# Changing a nanobody against methylmalonyl-CoA mutase

The target, methylmalonyl-CoA mutase (possibly a single domain): MMKVLVAKLGLDGHDRGALLLCKALREEGFDVIYTGLFATPEKVVDIAIKEKVDLIAMSLLDGSHMELFPKVAQLLKEKNLDIPLVGGGIIPEEDRVKLSELYRITGNFGPGTPLKKIVEHIKSRVLEKKFKNST

The starting nanobody, numbered sequentially rather than by an antibody scheme: QVQLQESGGGLVQAGGSLRLSCAASGSTFRIYIMGWYRQAPGKEREFVAGILRDGETIYADSVKGRFTISRDNDTVYLQMNSLKPEDTAVYYCAALVLLQGKVPVPTTYWGQGTQVTVSS

A model of the two together, with the target as the first chain:
Amino acid sequence: MMKVLVAKLGLDGHDRGALLLCKALREEGFDVIYTGLFATPEKVVDIAIKEKVDLIAMSLLDGSHMELFPKVAQLLKEKNLDIPLVGGGIIPEEDRVKLSELYRITGNFGPGTPLKKIVEHIKSRVLEKKFKNST
Amino acid sequence: QVQLQESGGGLVQAGGSLRLSCAASGSTFRIYIMGWYRQAPGKEREFVAGILRDGETIYADSVKGRFTISRDNDTVYLQMNSLKPEDTAVYYCAALVLLQGKVPVPTTYWGQGTQVTVSS
Repeated sequence: MMKVLVAKLGLDGHDRGALLLCKALREEGFDVIYTGLFATPEKVVDIAIKEKVDLIAMSLLDGSHMELFPKVAQLLKEKNLDIPLVGGGIIPEEDRVKLSELYRITGNFGPGTPLKKIVEHIKSRVLEKKFKNST
Repeated sequence: QVQLQESGGGLVQAGGSLRLSCAASGSTFRIYIMGWYRQAPGKEREFVAGILRDGETIYADSVKGRFTISRDNDTVYLQMNSLKPEDTAVYYCAALVLLQGKVPVPTTYWGQGTQVTVSS
């Protein structure tokens, strides 16, 4: 079963979008773990390891994404874990490019992105990883 | 059941080109990724190239810049240029689908393989 961690980081108190994403992913047959609000990068990585997740979807609307999203990526790299990372929130285009190019954090969807688009991106990222590791 | 039929393999001199094709049939499931693997004698099967449903492509480092993958519906193509003797292998078409059920299970289907031989 494909397992996704949905994480809310920083001091962002807006959980409705994350909960709707969890529901949509569960309807697609994913096993979904939600961190709850205010997860630290360390907590996110600890849960991802414990639960052996296939992907981490991170959300943050308070502007600290260039600090916190890269920290998750760095912690995973230190542990030699190659878990796909998807971002979202209020993310300027220049930050979106940096997150993708420097840290392989993809999607980086803004508010108002259709939920279907986000779910299909997550599905594609999980399946791409599984395809490249086929044999 | 997904069935994959490769074609276009053969013998070519180094520096030459070949184009592989693979047609998928029999699937009522959405094919999310199609691509190519290869297996040289005495080696493990290795990833070559893939193309996602949205058109995004991924390549093994050893073929990047020389091979181009493309897709038209459920047919995938691999244009192989500047071929080298080390590209000699059986090339397998692969398709990844999600099987229907309570829990979606990603499943990769494989073709029969087509021989590519690059002589020096």

Binding was never measured; every structure and effect described here was predicted by computer.

## T108I

Binder residue T108, in CDR3, formed a hydrogen bond with the target's S134. In the T108I variant, the binder's predicted hold on the target was essentially unchanged. Isoleucine gave up that bond and lay against target F131, while binder Y37 lost its side-on contact with F131. Gains and losses may have cancelled, and the starting design remained the baseline.

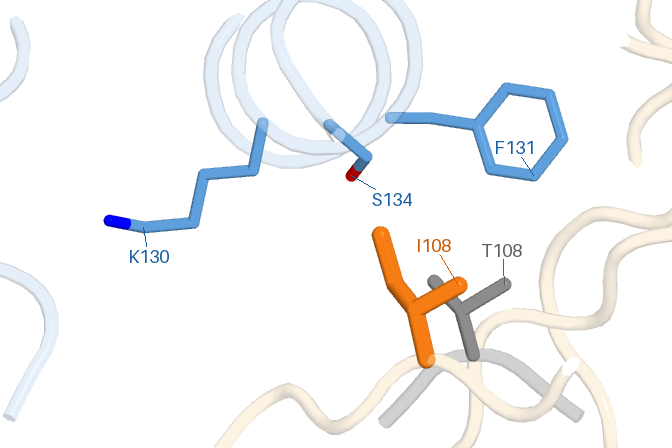
T108I near target K130, F131 and S134, with the old side chain gray, the new one orange and target residues blue. Throughout, dashed lines are the polar contacts of just the one model drawn; the text counts only contacts that most of the models share.

## I33Y and L98I

In CDR1, binder I33 rested on target L127, E128 and F131; in CDR3, L98 touched target M2, K123 and L127. Together, I33Y and L98I pushed predicted binding sharply downward. The variant could not be placed reliably on the target. A bulky ring at 33 or altered branching at 98 could have spoiled the fit around L127, but the two effects were inseparable. Neither change was kept.

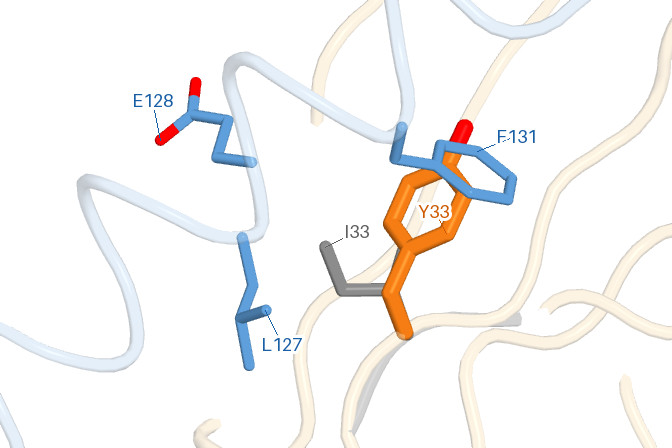
I33Y laid onto the earlier design's pose, with target L127, E128 and F131.

## V105G

Binder V105, in CDR3, had no consistent contact with the target. The binder carrying V105G was predicted to outperform the baseline. Glycine made no steady contact either, but its neighbors shifted: binder K102 gained a hydrogen bond to the backbone of target E27, and V103 moved from target M1 to M2. Binder L52 also reached target S124, while L96 and L98 lost some packing. Glycine permits backbone angles that valine disfavors, so the loop may have settled more comfortably. This variant became the baseline.

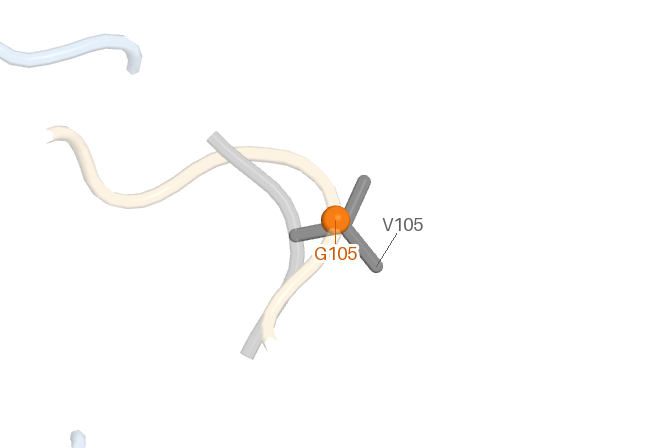
V105G, with no target residue close enough to be drawn.

## I58R

Binder I58, beside the CDR2 tip, lay against target E128 and K132. With I58R, binding was expected to decrease relative to the baseline. Arginine kept both contacts and formed a salt bridge with E128, but also brought positive charge close to K132. Binder Y37 lost its hydrogen bond to the backbone of target S134. Repulsion and that loss probably outweighed the new bridge, and I58 stayed.

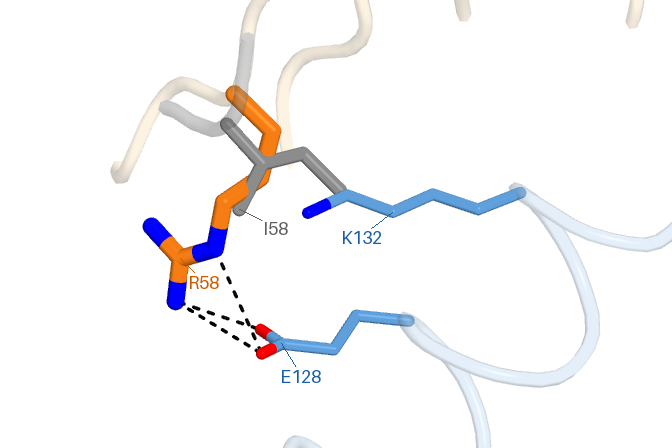
I58R with target E128 and K132.

## G35A

Binder G35, at the end of CDR1, only grazed target F131. In the G35A variant, the predicted hold on the target was far weaker, and no trustworthy binding arrangement emerged. Alanine adds just a methyl group, so the result suggested that F131 needed the space left by glycine. The change was discarded.

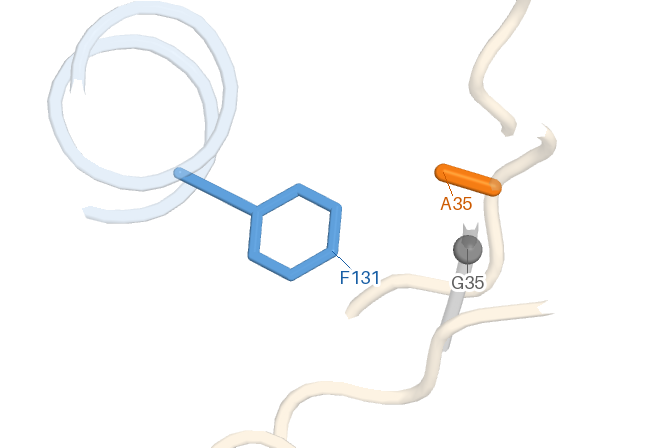
G35A with target F131.

## G35Q

The same binder glycine, at the edge of target F131, was next replaced by the longer, polar glutamine. G35Q drove predicted binding steeply downward. Again the complex could not be modelled with confidence. A small nonpolar group and a flexible polar one had fared alike, which pointed to a shortage of room or a backbone that needed glycine. G35 was retained.

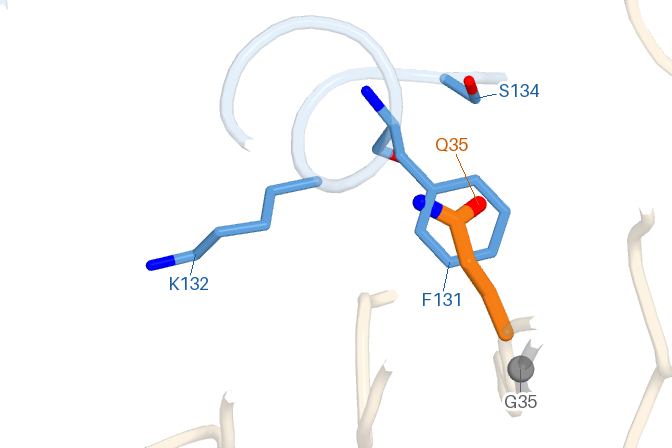
G35Q laid onto the earlier design's pose, with target F131, K132 and S134.

## I33L

In the baseline, binder I33 sat against target L127 and F131. Carrying the isomeric change I33L, the binder was predicted to underperform the baseline by a wide margin. Leucine kept F131 but touched E128 instead of L127. Binder Y37 lost its bond to the backbone of target S134, although Y32 gained one to target S124. Isoleucine's shape, branched close to the backbone, apparently mattered beyond its hydrophobicity, and it was kept.

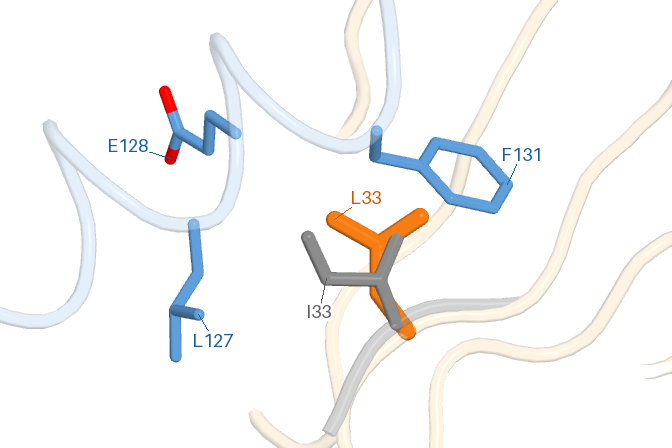
I33L with target L127, E128 and F131.

## E56K

Binder E56, in CDR2, held its negative charge near the likewise negative target E128. Once E56K was introduced, binding was expected to increase. Lysine lay along E128 and formed a salt bridge with it, most likely turning repulsion into attraction. Unlike the arginine at 58, it reached E128 without coming close to a positive target residue. E56K joined V105G in the baseline.

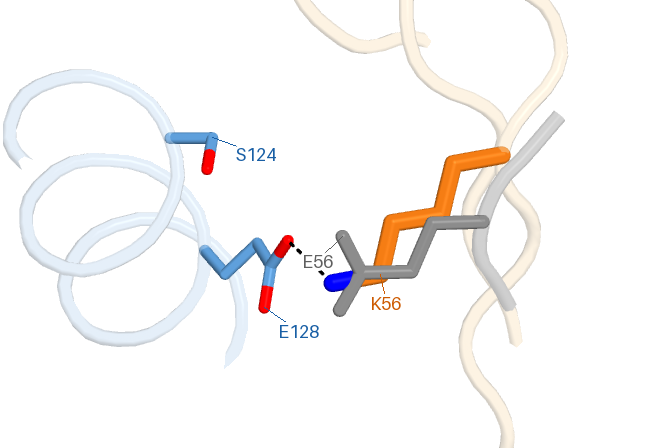
E56K with target S124 and E128.

## K102R

Binder K102, in CDR3, had no steady target contact in this baseline. In the K102R variant, the predicted hold was about the same. Arginine formed a hydrogen bond to the backbone of target E27, as lysine had in an earlier model. Such a bond on an exposed loop may be worth little, since water competes for it. The change was not adopted.

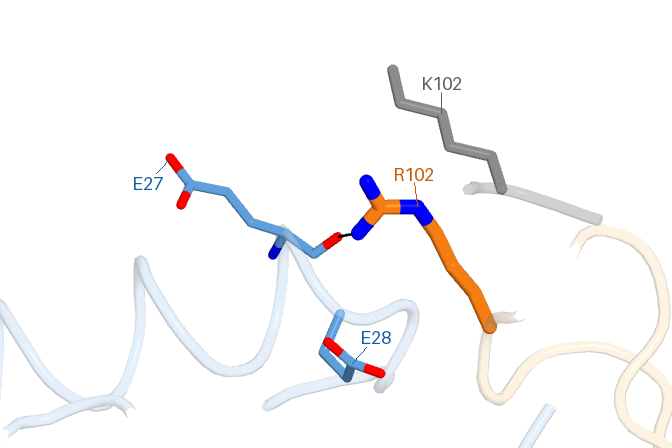
K102R with target E27 and E28, the old binder laid onto the new pose.

## K56R and A94I

Binder K56 formed the salt bridge with target E128, and A94, at the base of CDR3, touched target F131. Combined, K56R and A94I pushed predicted binding far downward. R56 bonded to target S124 instead of bridging to E128, while I94 still touched F131. Binder L52 lost contact with E128, and T108 lost its bond to target S134. A rigid, branched side chain beside F131 might have displaced the binder, but this variant alone could not assign the blame. Both changes were dropped.

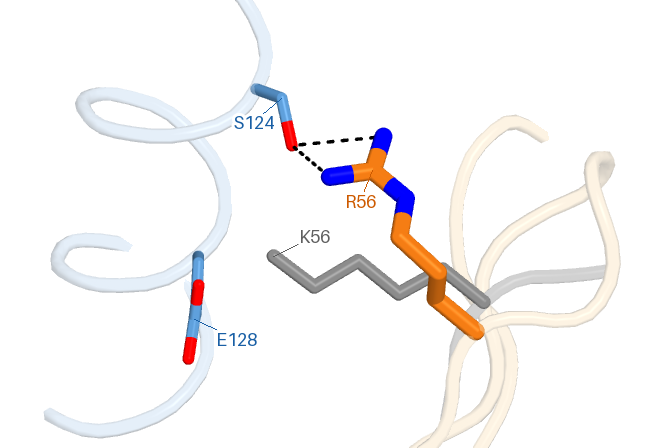
K56R with target S124 and E128.

## G101D

Binder G101, in CDR3, lightly brushed target E28. The binder carrying G101D roughly matched the baseline in predicted binding. D101 formed a backbone hydrogen bond with target K123, and binder T108 settled against target S134. No salt bridge appeared, so the added charge seemed to contribute little. The baseline stood.

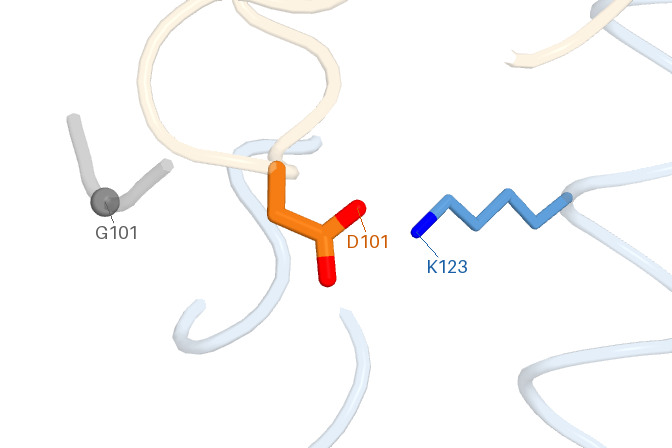
G101D with target K123, the old binder laid onto the new pose.

## I58L

Binder I58 still spanned target E128 and K132. With I58L, binding was expected to stay about level. Leucine touched the same residues. Taken with I58R, this suggested that an uncharged side chain suited the hydrocarbon stems of these oppositely charged neighbors, with exact shape mattering less than at position 33. I58 remained.

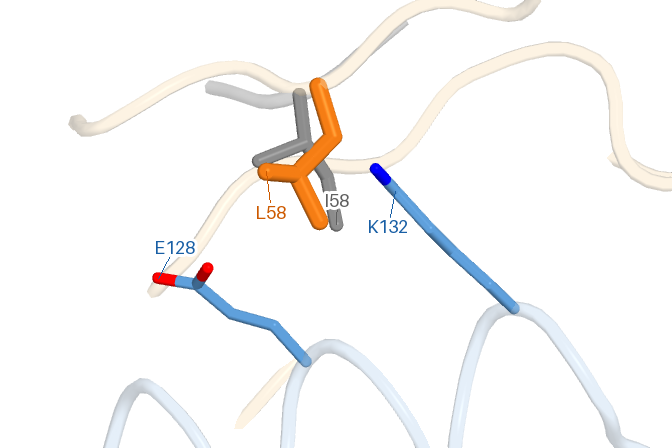
I58L with target E128 and K132.

## Y32I and L98A

Binder Y32, in CDR1, hydrogen-bonded to target E120 and covered K123, S124 and L127; binder L98 also touched L127. In the variant with Y32I and L98A, the predicted hold was much weaker. No dependable pose was found. Both changes removed bulk around L127, and Y32I also removed a hydroxyl, so either or both could have been responsible. Neither was carried forward.

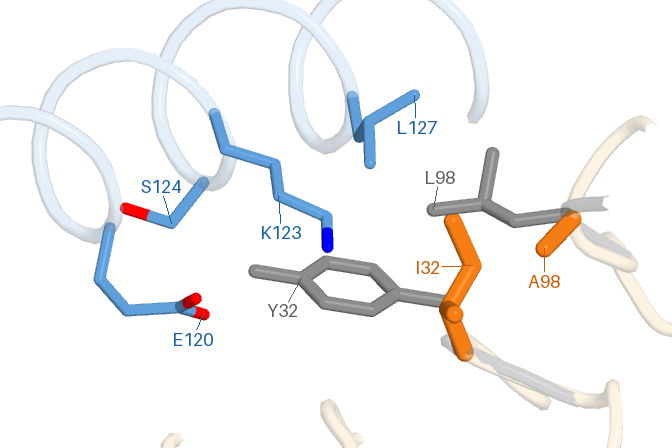
Y32I and L98A laid onto the earlier design's pose, with target E120, K123, S124 and L127.

## G35A with K56 present

Binder G35 still made only glancing contact with target F131 when alanine was tried on the baseline containing E56K. G35A sent predicted binding sharply downward. The binder again lacked a reliable placement, so the salt bridge at 56 apparently could not compensate for a side chain here. Glycine stayed.

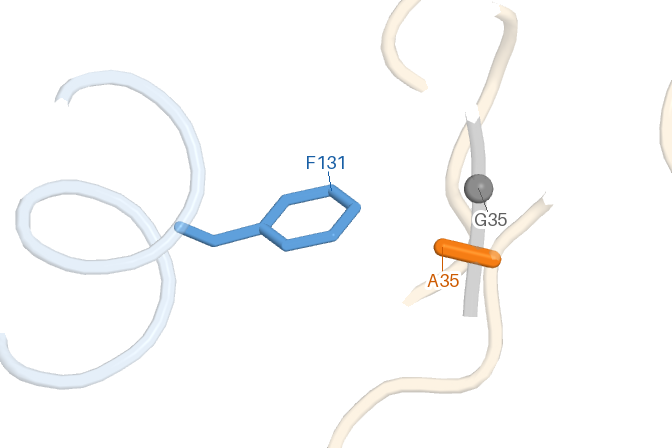
G35A with target F131.

## K56R and A94R

Binder K56 paired with target E128, and A94 lay against target F131. The binder carrying K56R and A94R was predicted to bind about as well as the baseline. R56 kept the salt bridge and added a bond to target S124. R94 touched target F131 and S134 and bonded to the backbone of F131 and N133, while binder T108 and W110 lost their contacts with S134.

Because both paired variants contained K56R, the earlier drop most likely depended on A94I. Size alone was an unlikely cause: flexible arginine could perhaps reach past F131 where branched isoleucine could not. The baseline was unchanged.

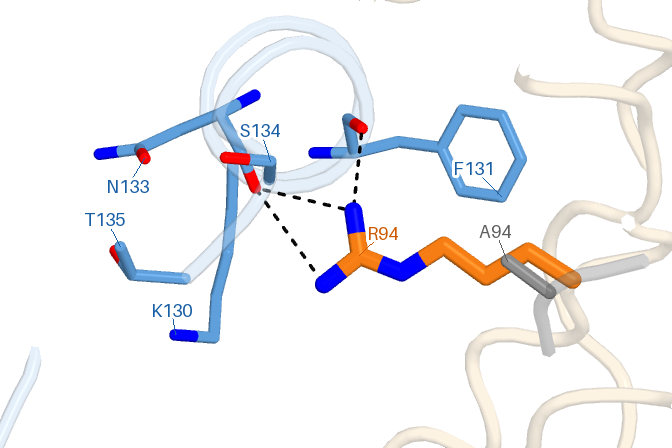
A94R with target K130, F131, N133, S134 and T135.

## P104D and P106M

In CDR3, binder P104 had no consistent target contact in the baseline, while P106 touched target M2 and K130. With P104D and P106M together, binding was expected to increase. D104 met target M1 and G29, and M106 kept the proline's contacts while extending to L127. Binder V103 also reached L127, although T108 lost its bond to target S134. Removing the prolines may have freed the loop while methionine filled a hydrophobic patch, but neither change was tested alone. Both were kept.

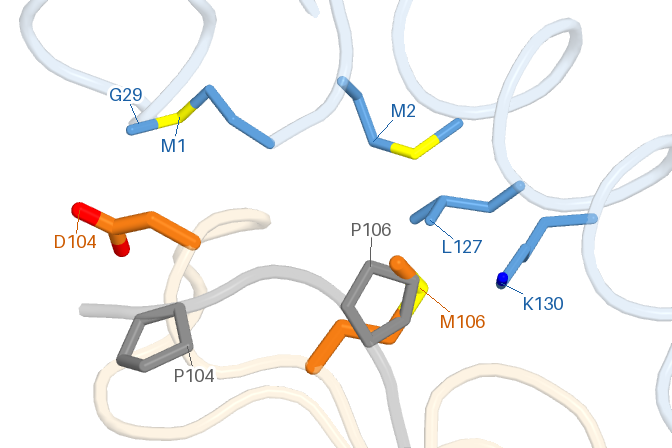
P106M and P104D with target M1, M2, G29, L127 and K130.

## The final design

The best design carried E56K, P104D, V105G and P106M. Its interface was modelled with confidence, and it was predicted to bind far better than the starting nanobody.

Its sequence: QVQLQESGGGLVQAGGSLRLSCAASGSTFRIYIMGWYRQAPGKEREFVAGILRDGKTIYADSVKGRFTISRDNDTVYLQMNSLKPEDTAVYYCAALVLLQGKVDGMTTYWGQGTQVTVSS

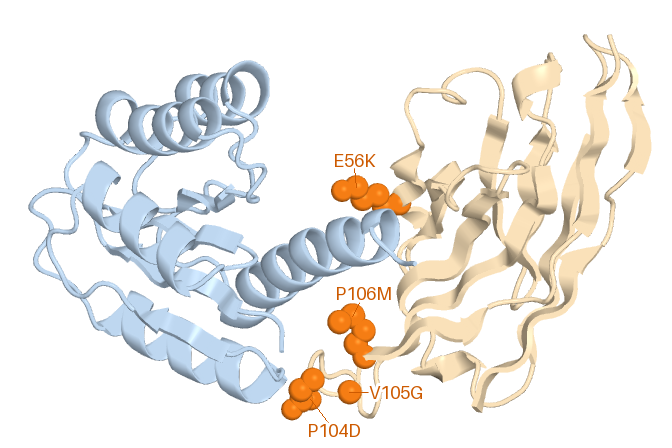
The whole final complex, with the target pale blue, the binder pale orange and side chains that differ from the start as orange spheres.

## What this target wants from a binder

The predictions favored close hydrophobic coverage of L127 and F131 on the target's last helix. Binder Y32, I33, L96, L98, V103 and M106 surrounded L127, while I33, F47, A94 and L96 met F131. Binder Y37 bonded to the target backbone at F131, K132 and S134, though it was never varied. The clearest preferences were isoleucine at binder position 33 and glycine at 35. Changes to Y32 and L98 fared badly, but were made only in pairs.

Around target E128, the models favored a positive side chain at binder position 56 and an uncharged aliphatic one at 58, where target K132 was also near. In CDR3 they favored glycine at 105 and the combination of D104 and M106, with the loop lying across target M1, M2 and E27 to F30. Single changes at binder positions 101, 102 and 108 made little difference.

The predictions argued against adding a side chain at binder position 35, reshaping I33, placing negative charge at 56 or positive charge at 58, and probably against isoleucine at 94. A new hydrogen bond or salt bridge was not enough by itself; the favored designs also preserved the fit around target L127 and F131.